Side-chain swaps in a minibinder against a putative tail component

The target was a putative tail component: MSTKINLDEEIKKILDEYELEVIDDMNKAAFDTAKLGVKELKEKSPRSKRAQGGAYAKSWGYTRQKMPFGYTSYVIRNRKHYQLTHLLENGHLIKNQYGSYGRTKPIPHIKPVEIIVQEHFLEDLIKRLK

The starting binder was: GFKEGLFTFFAALNFLTKLKLKEIFKKQFSGFAKEADEMVQKAMDKVEEELKKEFNYEEGEDPKEFFKKLIEKFAAKMTKELEIVQDELLKLQ

Predicted starting complex, target first:
């Protein structure tokens, strides 16, 4: 009967279980979250004359970046009118692997979507790892 | 970006690891299960907060190596904080 937990061993066991399965589930959650992020940005982006009448809002997309060892990053960006993001938001878009826009000045269409995608990524990943 | 994705992923990993550690501590200190849950929760929240403050991704750094270092530091900080929790729970017994 042990009276003391061997924390080094227990923590290593826990973390070793995560290595491959967690990366695969993270990649799946990241992909689903990137799709949601693009959808939300298209819906929430301004469509005024300064936003090219809606062309800015339509120009959101994601790009898959394959990384070593099976890890995949997804970048959401405005493909044709990325220069306008700063001016419309009074800030700048940081690359978003999992829907987080890491940060610049808060902006009505970027910031709300950052919150949505951060929450979705965490919820989706937890479901997958259950 | 990449840094924010890693910390969001890390927050999820912290949550799952916390659940497993709570079970381990509750079994070992069954007469103090509620105290064990609360103390493990607080310790893991501190670990997460400290890692966010101390661990910054630098441009040009290999993402795989950064992730490996993050996990190693996570394990070390958990061990440190949870040894304090275990010592306190042993005093209650």
């Amino acid at each position: 009967m042990s009276t003391k937990i061997n924390l080094d061993e227990e923590i290593k066991k826990i973390l070793d279980e995560y290595e491959l399965e967690v990366i695969d589930d993270m990649n799946k959650a990241a992909f689903d979250t990137a799709k949601l992020g693009v959808k939300e940005l298209k819906e929430k982006s301004p469509r005024s004359k300064r936003a090219q009448g809606g062309a800015y809002a339509k120009s959101w997309g994601y790009t898959r970046q394959k990384m070593p060892f099976g890890y995949t990053s997804y970048v959401i960006r405005n493909r044709k009118h990325y220069q306008l993001t700063h001016l419309l938001e009074n800030g700048h878009l940081i690359k978003n692997q999992y829907g987080s826009y890491g940060r610049t000045k808060p902006i009505p269409h970027i910031k709300p979507v950052e919150i949505i995608v951060q929450e979705h990524f965490l919820e989706d990943l937890i479901k997958r790892l259950k | 970006g990449f840094k924010e994705g890693l910390f969001t992923f890390f927050a999820a990993l912290n949550f799952l690891t916390k659940l497993k550690l709570k079970e381990i501590f509750k079994k070992q200190f069954s007469g103090f299960a509620k105290e064990a849950d609360e103390m493990v929760q607080k310790a893991m929240d501190k670990v997460e907060e400290e890692l966010k403050k101390e661990f910054n991704y630098e441009e040009g750094e290999d993402p795989k190596e950064f992730f490996k270092k993050l996990i190693e530091k996570f394990a070390a900080k958990m061990t440190k904080e949870l040894e304090i929790v275990q010592d306190e729970l042993l005093k209650l017994q």

Nothing was measured in the laboratory; every structure and outcome described here was computed.

The first variant carried Leu6Phe in helix 1. The starting binder could not be placed reliably on the target, so Leu6 had no assignable partners. Relative to the start, the variant was predicted to bind about equally well. The new ring only grazed target Met67, probably too lightly to matter, and the start remained the incumbent, the best design so far.

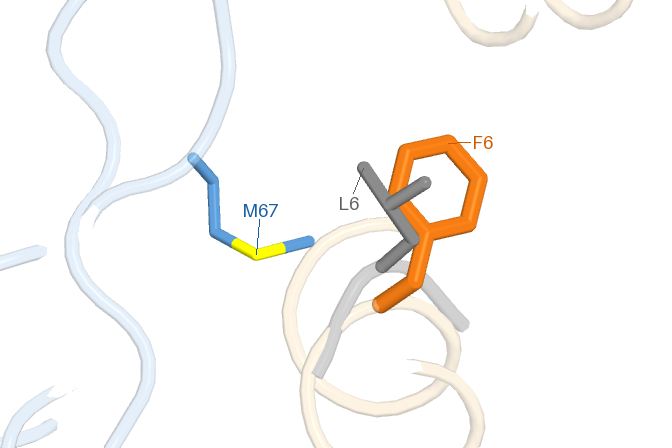
Leu6Phe near target Met67, with the old binder overlaid on the new pose, the old side chain gray, the new one orange and the target blue. Only one of the repeated predictions is pictured each time, with dashes for its possible hydrogen bonds; the description keeps to bonds found in a majority of the models.

Leu6Tyr replaced the same leucine. Computed binding strength seemed level with the incumbent's. Tyrosine found no consistent partner, and the two swaps together suggested that an aromatic ring offered little here.

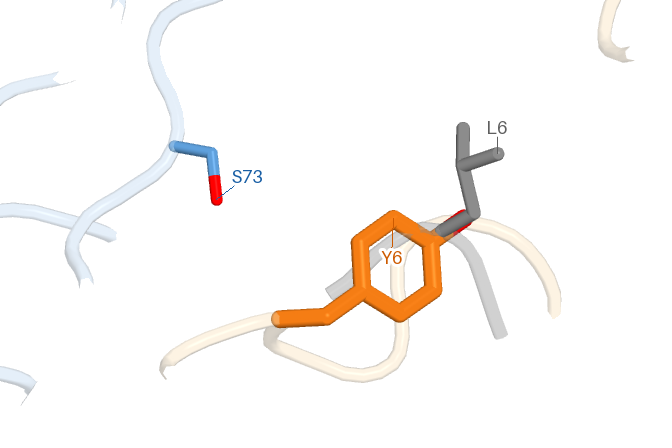
Leu6Tyr near target Ser73, with the old binder overlaid on the new pose.

Glu4Arg/Phe15Ala/Lys64Ser reversed a charge and removed a ring in helix 1, and removed a charge in helix 3. Predicted binding held. The binder's placement stayed uncertain, so contacts offered no explanation.

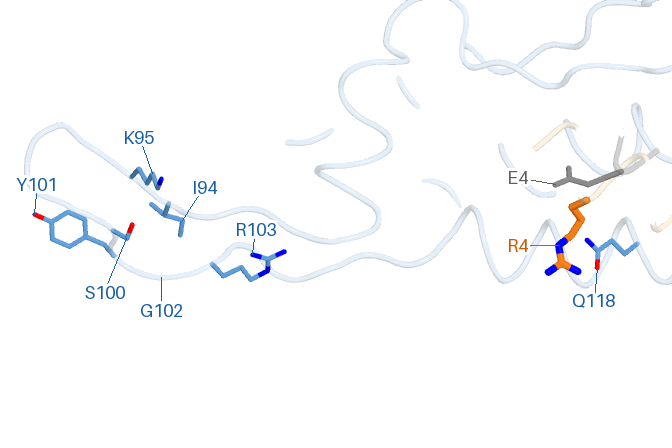
Glu4Arg with target residues including Lys95, Tyr101 and Arg103.

Asp87Ser exchanged an acid in helix 3 for a small hydroxyl side chain. The swap left the modelled interaction essentially alone, and the binder still lacked a settled position.

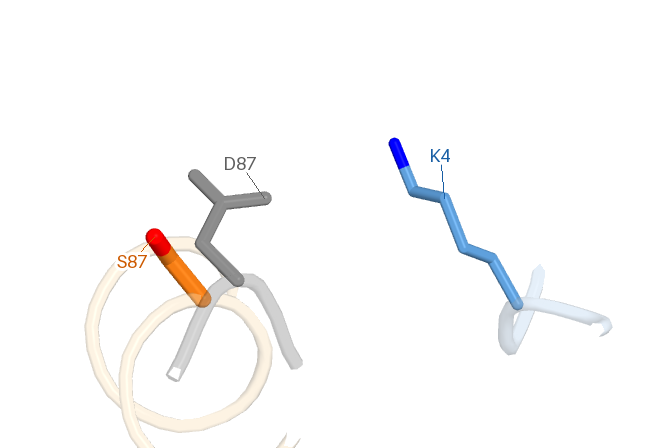
Asp87Ser near target Lys4.

Glu4Gln/Thr17Arg/Lys20Val redistributed charge along helix 1. Expected binding dropped, and the swaps were discarded. Without a reliable complex, the loss could not be traced to any one of them.

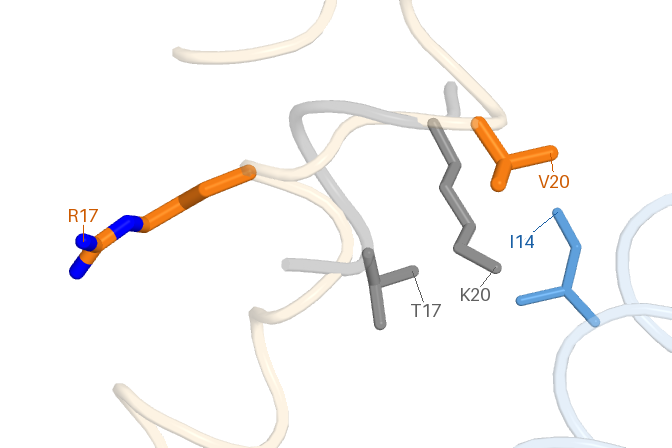
Lys20Val and Thr17Arg near target Ile14, with the old binder overlaid on the new pose.

Pro63Leu replaced a rigid proline in helix 3 with a flexible hydrophobic residue. The variant was predicted to bind much as the incumbent did. Neither residue could be assigned a dependable contact.

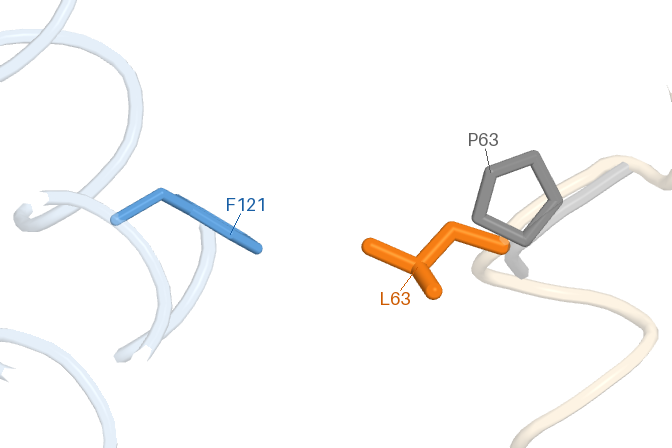
Pro63Leu near target Phe121, with the old binder overlaid on the new pose.

Gly1Ala/Ala11Lys/Leu21Phe added a methyl group at the binder's amino terminus, and a charge and a ring in helix 1. Computed binding strength seemed lower than the incumbent's. The placement remained too uncertain to show why.

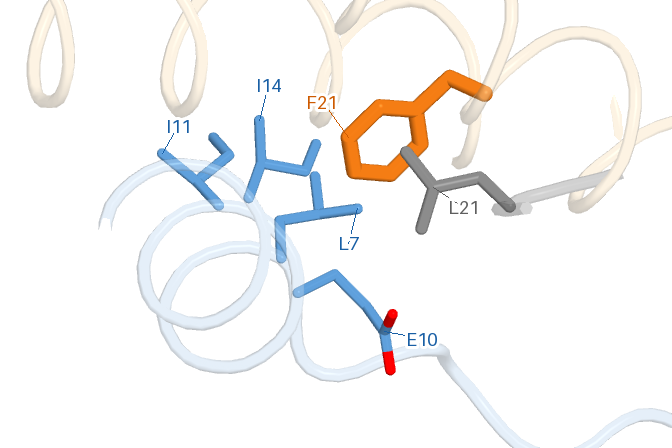
Leu21Phe with target Leu7, Glu10, Ile11 and Ile14.

Ile84Pro put a proline into helix 3. Predicted binding held. Proline usually disrupts a helix, but a tie between two designs that could not be placed said little about tolerance for it. The start was still the incumbent.

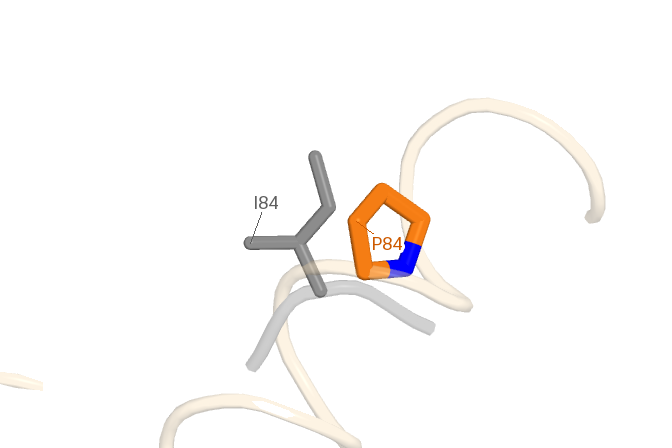
Ile84Pro, with no target residue near enough to draw.

Gly5Ile replaced a helix 1 glycine, which had neither a side chain nor assignable contacts. The swap greatly strengthened the predicted interaction, and this variant became the incumbent. The binder now took a defined position, with Ile5 against target Phe69 and Tyr71. A branched hydrocarbon can shield aromatic rings from water, and this probably anchored the helix. Replacing flexible glycine may also have steadied the helix itself.

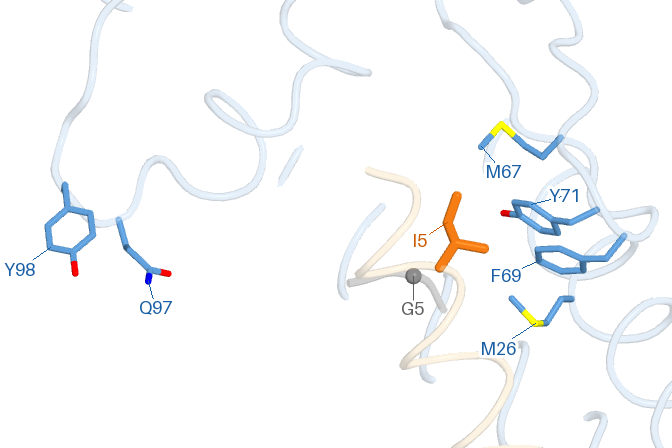
Gly5Ile with target residues including Met26, Met67, Phe69 and Tyr71.

Glu4Val/Phe9Asp/Phe15Tyr was made on that background. Binder Glu4 had no regular partner, Phe9 lay against target Glu19, Val22, Ile23 and Met26, and binder Phe15 met target Leu129. Expected binding dropped sharply, and the defined placement was lost. Asp9 was the likeliest cause, since it brought a negative charge to a largely nonpolar patch beside a target glutamate, although it was never tested alone.

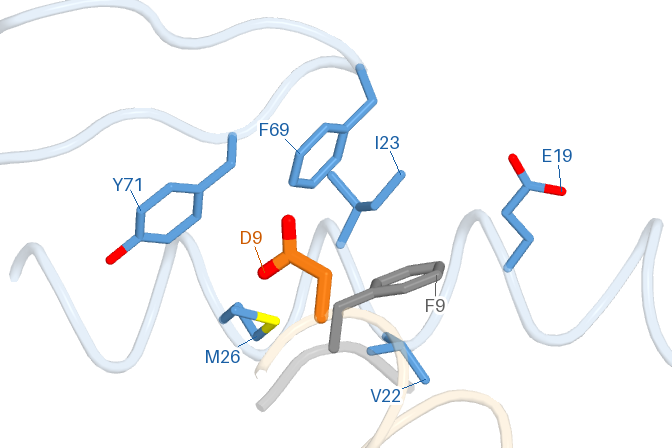
Phe9Asp overlaid on the earlier design's pose, with target residues including Glu19, Val22, Ile23 and Met26.

Ile24Phe/Ala75Leu/Glu83Gln involved two binder helices. In helix 1, Ile24 touched target Ile5. In helix 3, Ala75 brushed target Ile11 and Leu15, and Glu83 rested on target Leu7. Relative to the incumbent, the variant was predicted to bind far worse, and it could not be placed reliably. The larger side chains at 24 and 75 may have crowded the target helix, but their effects were not separated.

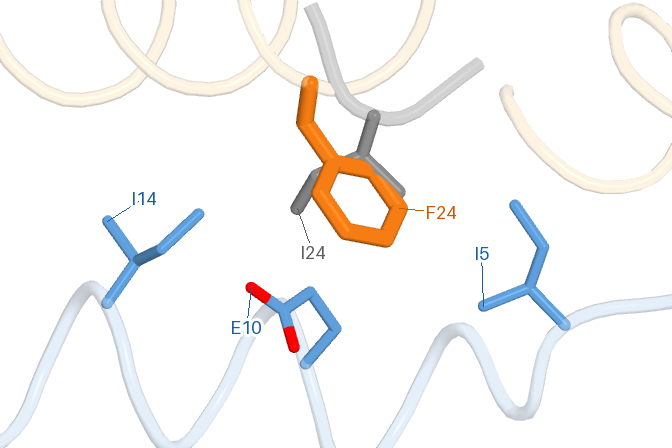
Ile24Phe with target Ile5, Glu10 and Ile14.

Ala12Tyr/Leu21Trp/Gln28Asn altered helix 1. Binder Ala12 sat against target Val22 and Leu129, and Leu21 against target Ile14. Binder Gln28 touched target Ile5 and hydrogen-bonded to the backbone of target Thr3. Computed binding strength seemed far lower than the incumbent's, and no dependable arrangement remained. The large rings may not have fitted, and asparagine, one methylene shorter than glutamine, may have fallen short of the backbone.

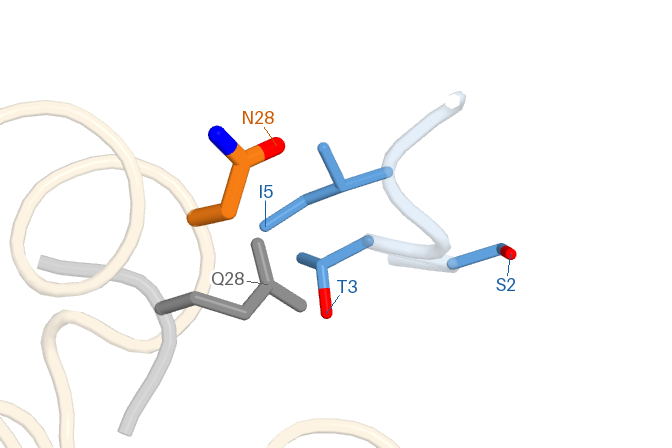
Gln28Asn with target Ser2, Thr3 and Ile5.

Phe2Met/Phe67Ile/Phe74Met replaced three binder rings. Phe2 had contacted target Pro68 and Phe69, Phe67 target Glu19 and Phe69, and Phe74 target Leu15. Predicted binding improved, and all three swaps joined Gly5Ile in the incumbent. Met2 now lay against target Met67 and Phe69, Ile67 against target Phe69, and Met74 against target Leu15.

Elsewhere, binder Thr17, Leu21 and Pro63 gained contacts with target Leu15, Ile11 and Phe69, respectively. Binder Met78 lost its contact with target Leu15, and Thr79 its hydrogen bond to target Asp8. Slimmer side chains that were still hydrophobic may have let the helices settle more snugly, though no single swap could be credited.

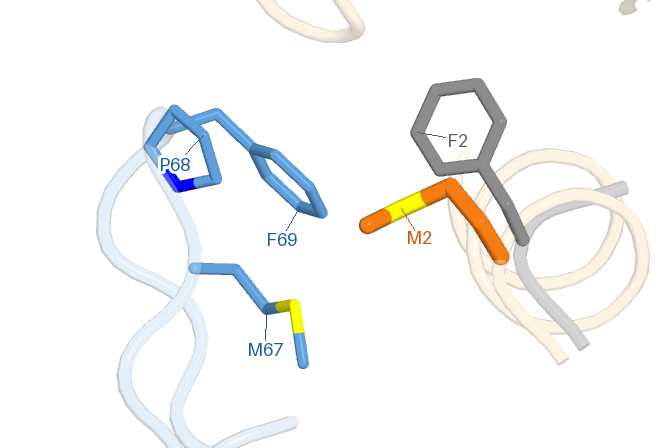
Phe2Met with target Met67, Pro68 and Phe69.

Ile71Val/Ala75Leu/Leu90Phe changed helix 3. Ile71 touched target Leu15 and Glu19, Ala75 skimmed target Ile11, Lys12 and Leu15, and Leu90 met target Lys4. The swaps left the modelled interaction about as strong as before and were not kept. Val71 retained only target Leu15, Leu75 pressed on target Ile11 and Lys12, and Phe90 added target Ser2, while binder Ile24 lost target Ile5. Gains and losses may have cancelled. Since Leu75 fitted here, Ile24Phe became a likelier cause of the earlier loss with Ile24Phe/Ala75Leu/Glu83Gln, although the backgrounds differed.

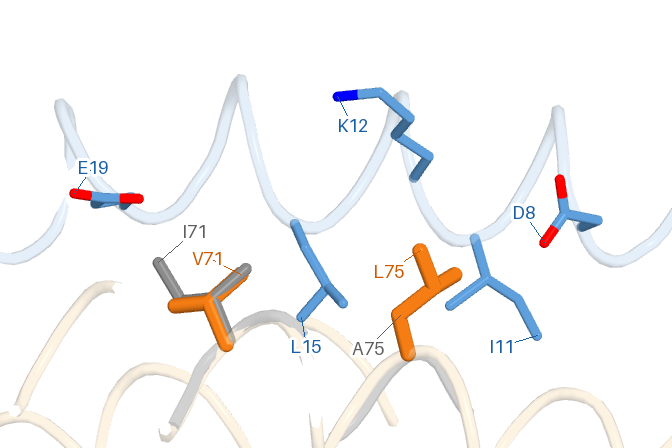
Ala75Leu and Ile71Val with target Asp8, Ile11, Lys12, Leu15 and Glu19.

Leu13Ile/Glu83Asn/Asp87Thr replaced a leucine lying on target Leu15 and Tyr18, a glutamate touching target Leu7, and an aspartate forming a salt bridge with target Lys4. Expected binding stayed level, and the incumbent stood. Ile13 and Asn83 kept the old partners, Ile13 added target Glu19, and binder Met78 regained target Leu15. Thr87 made no lasting contact. Either the salt bridge contributed little, as is common for charge pairs exposed to water, or the added packing offset its loss.

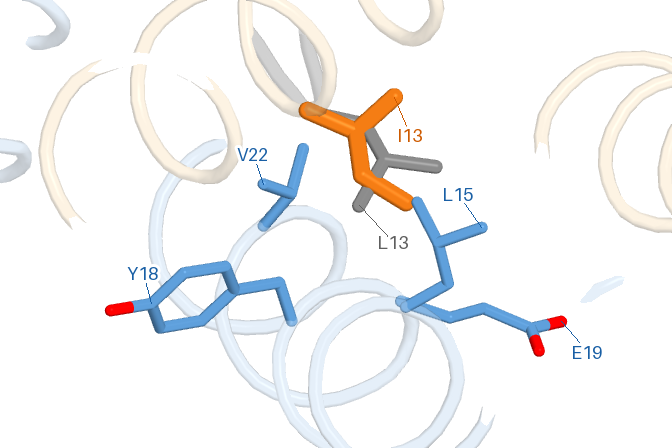
Leu13Ile with target Leu15, Tyr18, Glu19 and Val22.

Glu83Asn alone shortened and neutralized the side chain resting on target Leu7. The variant was predicted to bind about as well as the incumbent and was not retained. Asparagine kept the contact, although binder Ile24 parted from target Ile5. A leucine offers nothing for a charge to pair with, which probably made the acid dispensable.

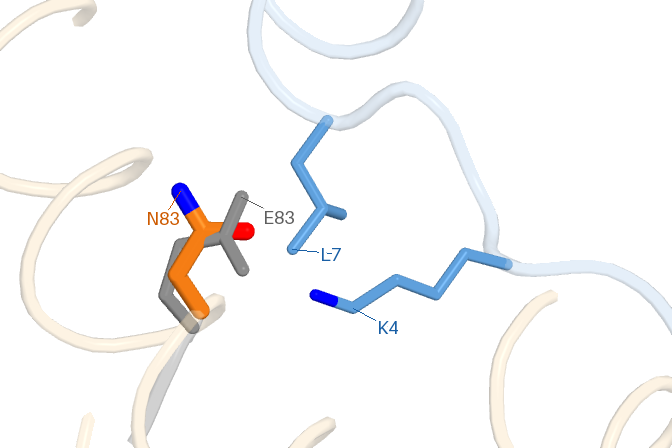
Glu83Asn with target Lys4 and Leu7.

Leu16Met changed a helix 1 residue that touched target Tyr18 and Leu129. Computed binding strength seemed level with that of the incumbent, which stayed in place. Methionine kept both partners and also reached target Glu21. Being nonpolar and similar in size to leucine, it probably covered much the same surface.

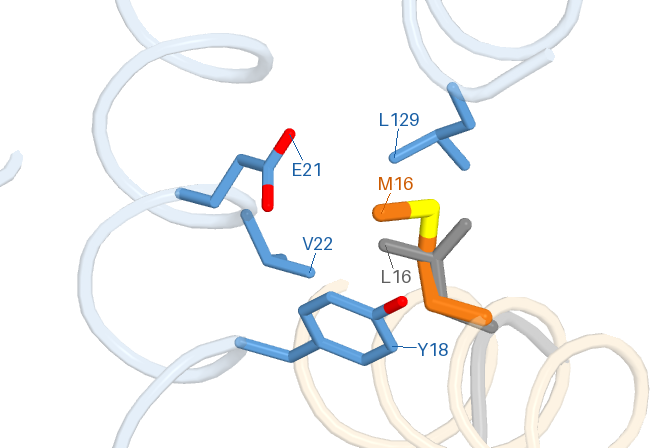
Leu16Met with target Tyr18, Glu21, Val22 and Leu129.

Glu83Asp shortened the side chain against target Leu7 while preserving its charge. Predicted binding held, and the swap was not kept. Aspartate maintained the contact, and binder Ile24 again lost target Ile5. Together with Glu83Asn, this suggested that neither charge nor exact length mattered much at position 83.

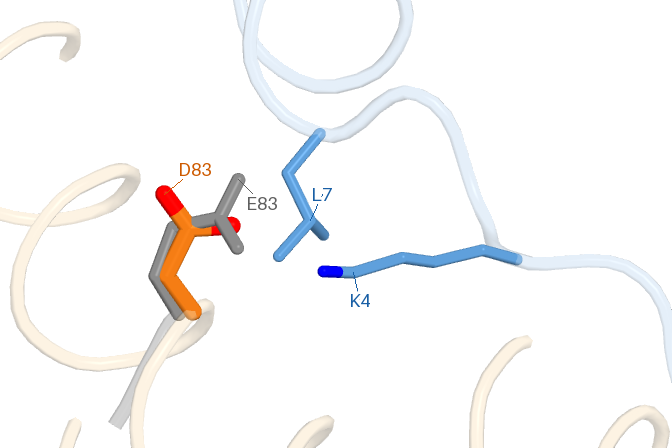
Glu83Asp with target Lys4 and Leu7.

The best design overall carried Phe2Met/Gly5Ile/Phe67Ile/Phe74Met. Its interface was modelled with confidence, and it was predicted to bind far better than the start.

Its sequence was: GMKEILFTFFAALNFLTKLKLKEIFKKQFSGFAKEADEMVQKAMDKVEEELKKEFNYEEGEDPKEFIKKLIEKMAAKMTKELEIVQDELLKLQ

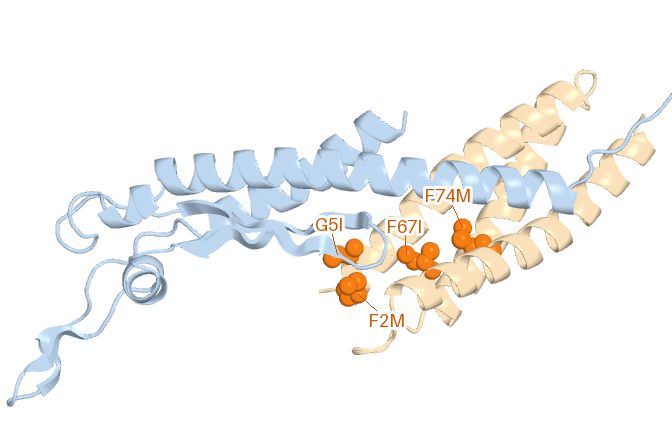
The whole final complex, with the target pale blue, the binder pale orange and the side chains that differ from the start as orange spheres.

Against this target, the predictions favored a mostly hydrophobic face built from binder helices 1 and 3. The clearest preference was for isoleucine over glycine at position 5, against target Phe69 and Tyr71. Binder Met2, Leu6, Pro63 and Ile67 also gathered around target Phe69, and nonaromatic hydrophobic residues at 2, 67 and 74 were favored as a set over phenylalanines.

Along helix 1, the favored design kept a ring at 9 for target Val22, Ile23 and Met26, a small residue at 12, and medium nonpolar residues at 13 and 16 for target Tyr18. Binder Leu21, Ile24 and Phe25 covered the hydrophobic stretch from target Ile5 to Ile14, while binder Ile71, Met74, Met78 and Leu82 lined target Leu15, Ile11 and Leu7. Binder Gln28 and Gln86 hydrogen-bonded to the target backbone at Thr3 and Ile5. Most of these roles were inferred from modelled contacts rather than isolated swaps.

The predictions allowed latitude at binder positions 83 and 87, and extra contacts alone did not ensure a gain. They most strongly disfavored combinations that put a charge at 9, or bulky rings at 12, 21 or 24, or a shorter amide at 28, though each of those changes was tried only alongside others.